# Fitting a nanobody to a bacterial cyclophilin-like protein

The starting design is a 120-residue nanobody set against a bacterial cyclophilin-like domain-containing protein, mostly on its loops.

Target: MLVLHTMNLIHRPIWMLGSGLFIVSYLGFAGIAWAGSESVQAQNESTQGNIEIVLNVEGQDIVVALEDSATTRDFLSQLPLTLTFEDHNGTEKISYLPRRLSTEGAPDGYDPQVGTFAYYAPWGNLALYYKDFVYSRSLINLGSITSGLEVLSQSPTFTVTITLAD

Starting nanobody: QVQLQESGGGLVQPGGSLRLSCTASESISSLDSMGWYRQISGKERELVARIDSAFGMTDYSDSVKGRFTITRDNTKNTVYLQMNSLKRGDTAVYYCNAWGYFDSEYRDIWGQGTQVTVSS

Modelled complex:
Amino acid sequence: MLVLHTMNLIHRPIWMLGSGLFIVSYLGFAGIAWAGSESVQAQNESTQGNIEIVLNVEGQDIVVALEDSATTRDFLSQLPLTLTFEDHNGTEKISYLPRRLSTEGAPDGYDPQVGTFAYYAPWGNLALYYKDFVYSRSLINLGSITSGLEVLSQSPTFTVTITLAD
Amino acid sequence: QVQLQESGGGLVQPGGSLRLSCTASESISSLDSMGWYRQISGKERELVARIDSAFGMTDYSDSVKGRFTITRDNTKNTVYLQMNSLKRGDTAVYYCNAWGYFDSEYRDIWGQGTQVTVSS
Repeated sequence: MLVLHTMNLIHRPIWMLGSGLFIVSYLGFAGIAWAGSESVQAQNESTQGNIEIVLNVEGQDIVVALEDSATTRDFLSQLPLTLTFEDHNGTEKISYLPRRLSTEGAPDGYDPQVGTFAYYAPWGNLALYYKDFVYSRSLINLGSITSGLEVLSQSPTFTVTITLAD
Repeated sequence: QVQLQESGGGLVQPGGSLRLSCTASESISSLDSMGWYRQISGKERELVARIDSAFGMTDYSDSVKGRFTITRDNTKNTVYLQMNSLKRGDTAVYYCNAWGYFDSEYRDIWGQGTQVTVSS
């Protein structure tokens, strides 16, 4: 079950610059430009969008709304993923990633709640909480389950395909 | 700046035992994970065993399960690796590793390594 990846290639997270291809068109109120090259103002606000992912478990969907952070952007760069989750402590389902995520700017811990989607940095695993748990050092919030929470309780182990939501 | 000091390596016959120690310069309760990796000559560094601080959970590579045991002693700021039933294939440099949050950043900290040689 556990993916043992002995490749600790990176002692430093690789920072990901936000896409500089597009500028926020917020305040589209005023951007009247006399310049003819308005195509330079690409209206892509991906850094402000509400990004969702889908965890498909044999045709059942768990939907997660992601926070915007260096950690979640690094996670998104690996999708799509197929992972097997196992029950842990009766409070969360966990699965190990093939590589560690960036921890740039992440706080020193998090207090998970029912529906929390998180990353445990020391061991490089995802966690999906279906019960409350205590404040955990090195736990990084990735987001929250918005639907399908009950799917987590149907089996002690399940395989999921994780993709961006359409 | 956290420093890790390994000790306990050496020469041992097959079937023998060694205990490695790794002492941290700060309290290990502030380190979120500590563990042992090894580098067998000609191979990449690989996980041997690790233990987290918060929950005491342990993780072992398949090649050492049942033979090696990781423990920690917070009062001595030390993590131990008890290595029993040693085999020639266990010959490697063993590195202590720690993971923690310092100065608003997460860091991997490595010791200098200690040689374990299993030979008759």

Numbering runs sequentially along each chain, without an antibody scheme. The binder's CDR1 meets the target's Pro122, Trp123, Arg137 and Ser138. CDR2 lies against the target's His88, Trp123 and Phe133, while CDR3 reaches from its Arg100 to its Ile140.

All structures, and all verdicts on whether binding rises, falls or holds, come from computation rather than measurement. Each mutant is compared with the baseline, the best design so far. Substituted residues are the binder's, and the partners they contact are the target's.

## 1. What does R50Y+M57Y do?

The calculation disfavors it. In CDR2, Tyr50 keeps the packing on Trp123 and removes Arg50's like-charge approach to Arg100, while Tyr57 trades His88 for Asn89. The binder shifts, and its Ser33 and Asp52 lose contacts with Trp123, which may outweigh the charge relief.

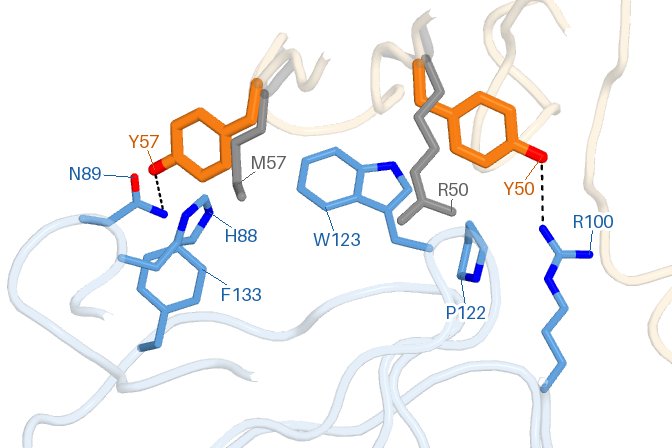
R50Y+M57Y near target His88, Arg100 and Trp123, with old side chains gray, new ones orange and target residues blue. Throughout, dashed lines are the polar contacts of just the one model drawn; some don't hold up in repeat predictions, and the text doesn't count them.

## 2. How does S29T+D32Y fare?

It is predicted to be very harmful. In CDR1, Ser29 only grazes Arg137, but Asp32 makes a salt bridge to it and a hydrogen bond to Ser138. The mutant has no reliable placement, plausibly because tyrosine cannot supply that negative charge.

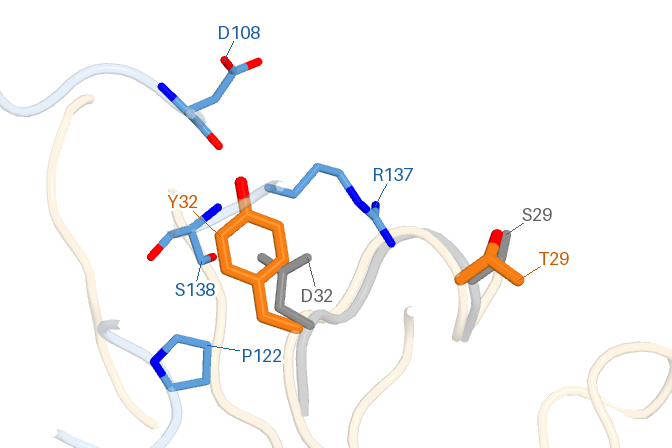
S29T+D32Y laid onto the earlier pose, near target Arg137 and Ser138.

## 3. What comes of M57F+Y106L?

This mutant is favored and becomes the baseline. Phe57 packs on His88 as methionine does. In CDR3, Leu106 gives up tyrosine's contacts with Ala106 and Pro107, keeps Thr103, Ser138 and Ile140, and adds Ala121 and a backbone hydrogen bond to Thr103. A compact hydrophobic side chain may fit better here, although the binder's Asp108 loses its salt bridge to Arg100.

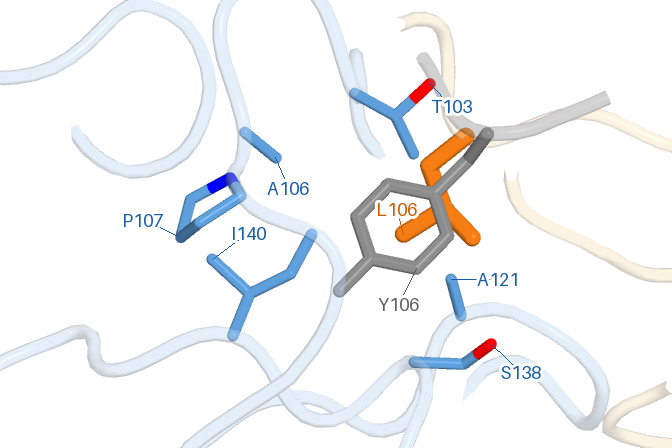
Y106L among target Thr103, Ala121, Ser138 and Ile140.

## 4. And R50Y+F55W?

The pair is predicted to be harmful. The nanobody docks differently: Tyr50 moves from Trp123 to Ala121 and Pro122, and Trp55 leaves Phe133 for Pro107 and Asp108. The larger rings may not fit the original CDR2 arrangement.

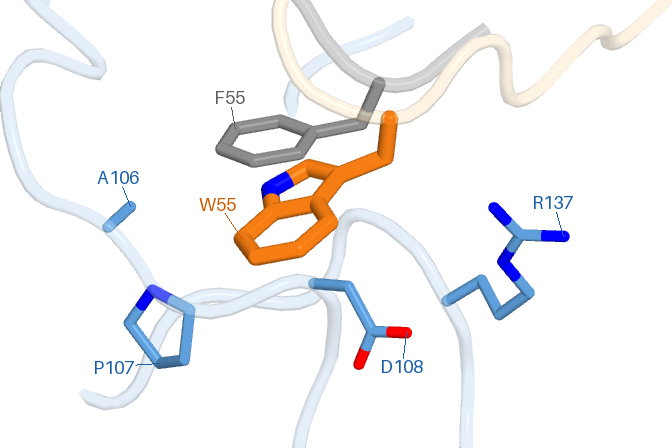
F55W near target Pro107 and Asp108.

## 5. What happens with F55N+D59Y?

The calculation strongly disfavors it. Tyr59 packs on Trp123 as aspartate does, but Asn55 finds no lasting partner, so the ring contact with Phe133 disappears. The binder shifts and its Ser33 loses the hydrogen bond to Trp123. New polar contacts with the target's Tyr120 and Arg100 apparently do not compensate.

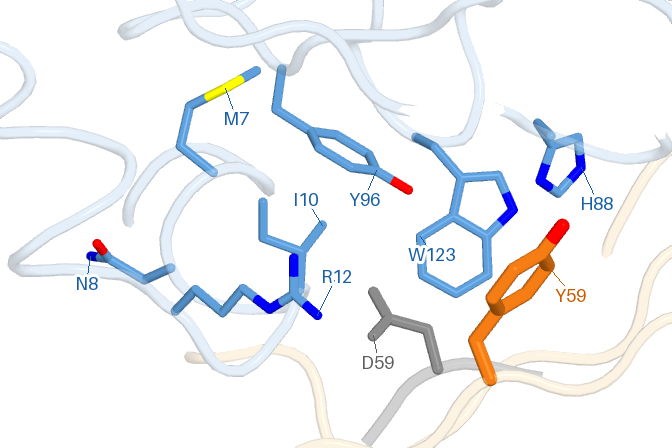
D59Y near target Tyr96 and Trp123.

## 6. What is the effect of A54Q+F57W?

Predicted to be helpful, this mutant is the new baseline. Ala54 has no stable partner, whereas Gln54 reaches the backbone of Tyr135 and Arg137 with hydrogen bonds. Trp57 spreads from His88 onto Asn89 and Phe133, and a shift lets the binder's Asp52 hydrogen-bond to Tyr120. Either substitution, or both, could explain the gain.

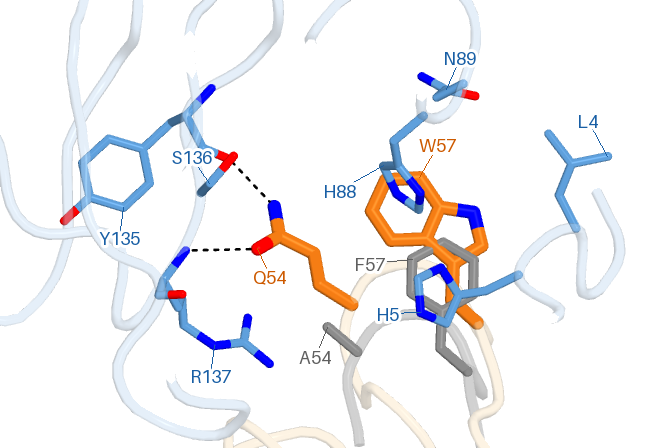
A54Q+F57W near target His88, Asn89, Tyr135 and Arg137.

## 7. How does S30F+F55W compare?

It is disfavored. Phe30 in CDR1 merely brushes Arg137, as serine does. Trp55 keeps Phe133 but swaps Val134 for Ser136. The binder moves, losing its Leu31–Arg137 and Gln54–Tyr135 hydrogen bonds and Trp57's packing on Phe133. Extra bulk may displace these neighbors.

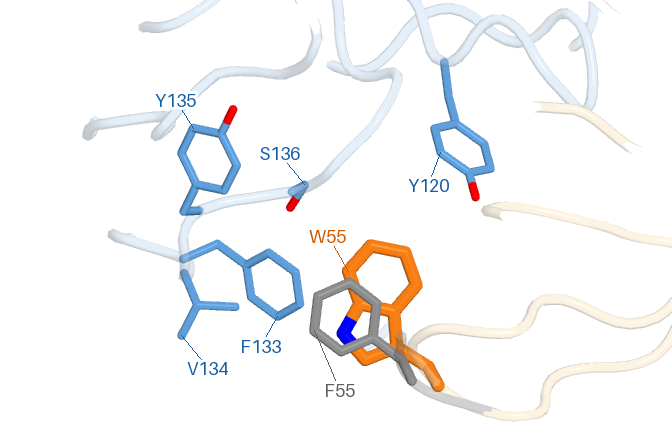
F55W beside target Phe133, Val134 and Ser136.

## 8. What about R50F+L106K?

The predicted harm is large. Phe50 packs on Tyr96 and Trp123 but lacks arginine's hydrogen bond to the Trp123 backbone. Lys106 abandons leucine's packing for a salt bridge with the target's Asp108 and a hydrogen bond to Ser138, bringing positive charge near Arg137. CDR1 also loses backbone hydrogen bonds to Arg137 and Tyr120. The new salt bridge seems a poor exchange.

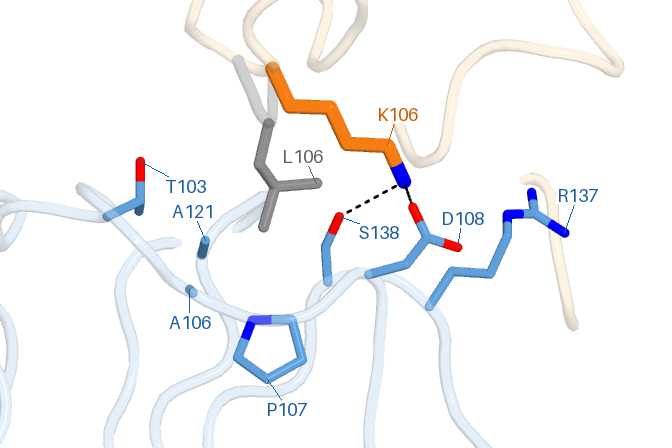
L106K near target Thr103, Asp108, Arg137 and Ser138.

## 9. Where does L31E+D59W lead?

It is strongly disfavored, and no dependable complex emerges. In the baseline, Leu31 bonds to Arg137 through its backbone, and Asp59 packs on His5 and Trp123. These contacts do not reveal which substitution is responsible.

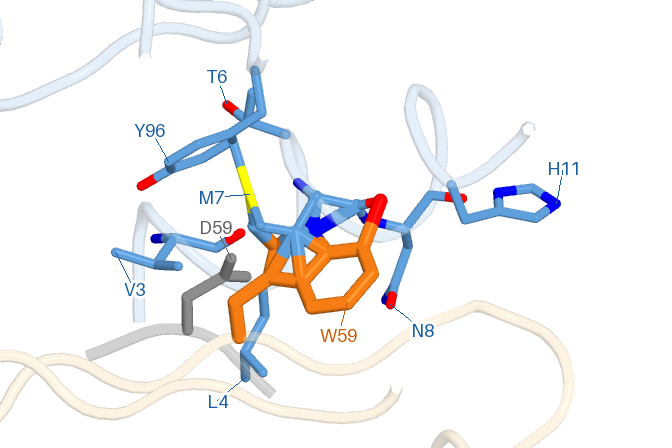
D59W near target Leu4, Met7 and Tyr96.

## 10. What does F55N+W57Y change?

The calculation counts it as harmful. Asn55 only skims Asn89, where phenylalanine packs on Phe133 and Val134. Tyr57 keeps His88 and Asn89, adding a hydrogen bond to the latter, but also leaves Phe133. Uncovering that aromatic patch probably costs more than the polar contact returns.

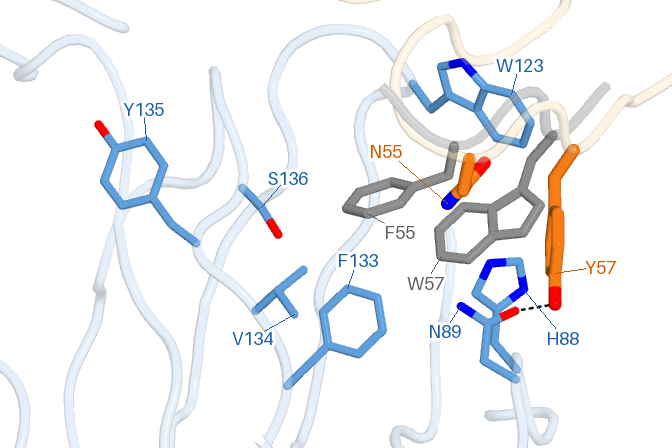
F55N+W57Y near target His88, Asn89 and Phe133.

## 11. How is S53I+W99F judged?

The calculation favors it, and both substitutions are carried forward. Ile53 in CDR2 is as marginal to Arg137 as serine. Phe99 in CDR3 keeps Ala121 and Pro122, leaves Arg100 and gains Ser138. After a shift, the binder's Asp108 regains its salt bridge to Arg100, and its Arg50 no longer crowds that positive charge. The smaller ring may permit this better pairing.

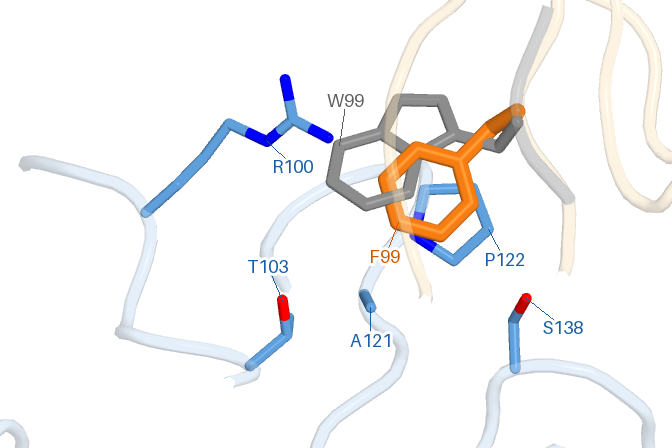
W99F among target Arg100, Ala121, Pro122 and Ser138.

## 12. What follows from I53W+F55L?

This pair is predicted to be very harmful. Neither new residue holds a contact, so Phe55's packing on Phe133, Val134 and Ser136 is gone. The binder shifts, and CDR1 loses contacts with Tyr120, Pro122 and Ser138. Hydrophobicity alone may be insufficient at 55, though bulk at 53 could also be to blame.

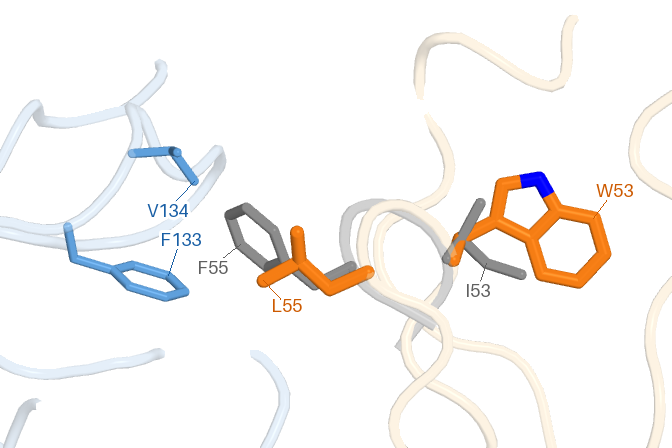
I53W+F55L near target Phe133 and Val134.

## 13. What does Q54E+W57M bring?

The mutant is disfavored. Glu54 keeps the contacts with Arg137 but loses the hydrogen bond to the Tyr135 backbone, perhaps because a carboxylate cannot donate one as an amide can. Met57 retains His88 and Asn89 without reaching Phe133.

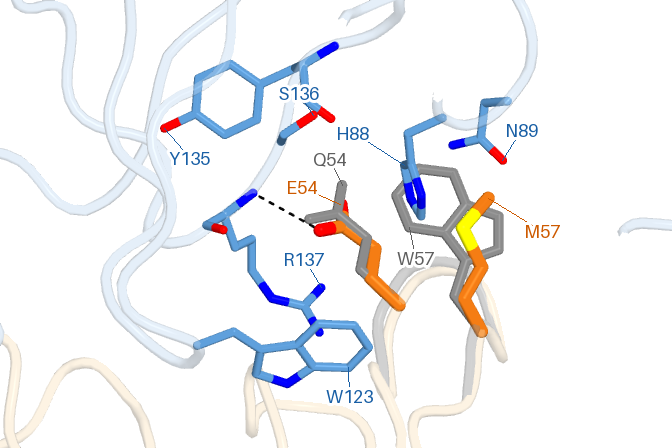
Q54E+W57M near target His88, Asn89, Tyr135 and Arg137.

## 14. And L31M+D59T?

The calculation disfavors it heavily. Met31 keeps the backbone bond to Arg137 and Thr59 still packs on Trp123, so the direct contacts do not explain the loss. A shift may: the binder's Ser33 and Arg50 lose contacts with Trp123, and its Asp32 loses Tyr120.

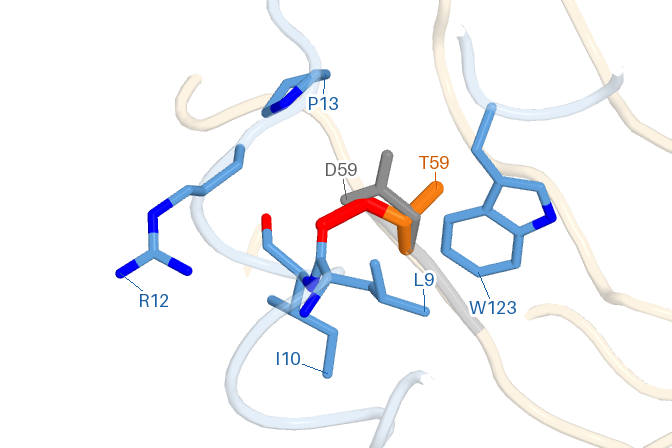
D59T near target Arg12 and Trp123.

## 15. How does R50V+D108W turn out?

It is predicted to be harmful. Val50 still packs on Trp123. Trp108 in CDR3 replaces the salt bridge to Arg100 with packing on Arg100 and Pro122, and the binder's Leu106 loses its backbone bond to Thr103. Arg100 may be better served by an opposite charge.

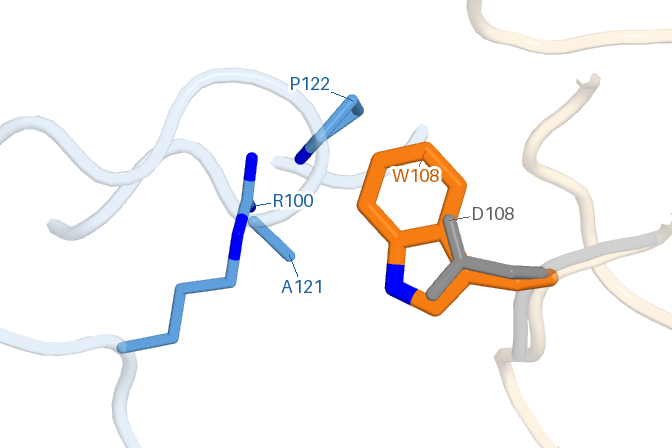
D108W beside target Arg100 and Pro122.

## What does this target want?

The best design is mutant 11, which carries S53I+A54Q+M57W+W99F+Y106L. The calculation strongly favors it over the start and models its interface with confidence.

Final nanobody: QVQLQESGGGLVQPGGSLRLSCTASESISSLDSMGWYRQISGKERELVARIDIQFGWTDYSDSVKGRFTITRDNTKNTVYLQMNSLKRGDTAVYYCNAFGYFDSELRDIWGQGTQVTVSS

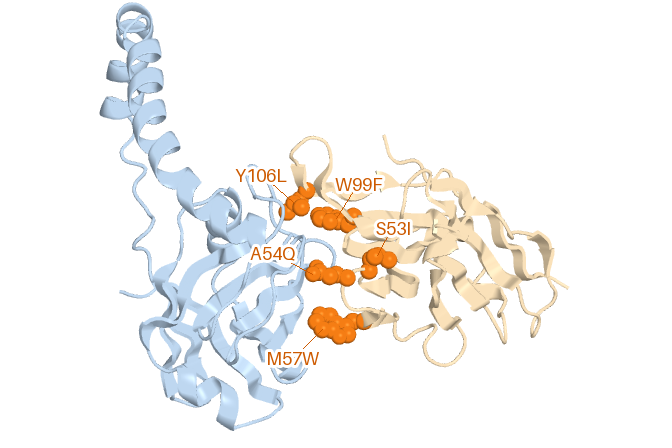
The final complex, with the target pale blue, the binder pale orange and side chains that differ from the start as orange spheres.

Every substitution was tested in a pair, so single-position preferences are inferences. The predictions favor acids at binder positions 32 and 108, facing the target's Arg137 and Arg100, and an amide at 54 for the backbone of its Tyr135 and Arg137. They favor binder Phe55 and Trp57 over the target's Phe133 and its neighbors, Phe99 against its Ala121 and Pro122, and Leu106 beside its Thr103 and Ile140.

Around the target's Trp123, the predictions favor keeping the binder's Ser33, Arg50, Asp52 and Asp59. Every mutant altering binder position 31, 50, 55 or 59 is disfavored. Also best avoided are a positive charge at 106 and added bulk that pulls CDR1 away from the target's Tyr120 and Arg137.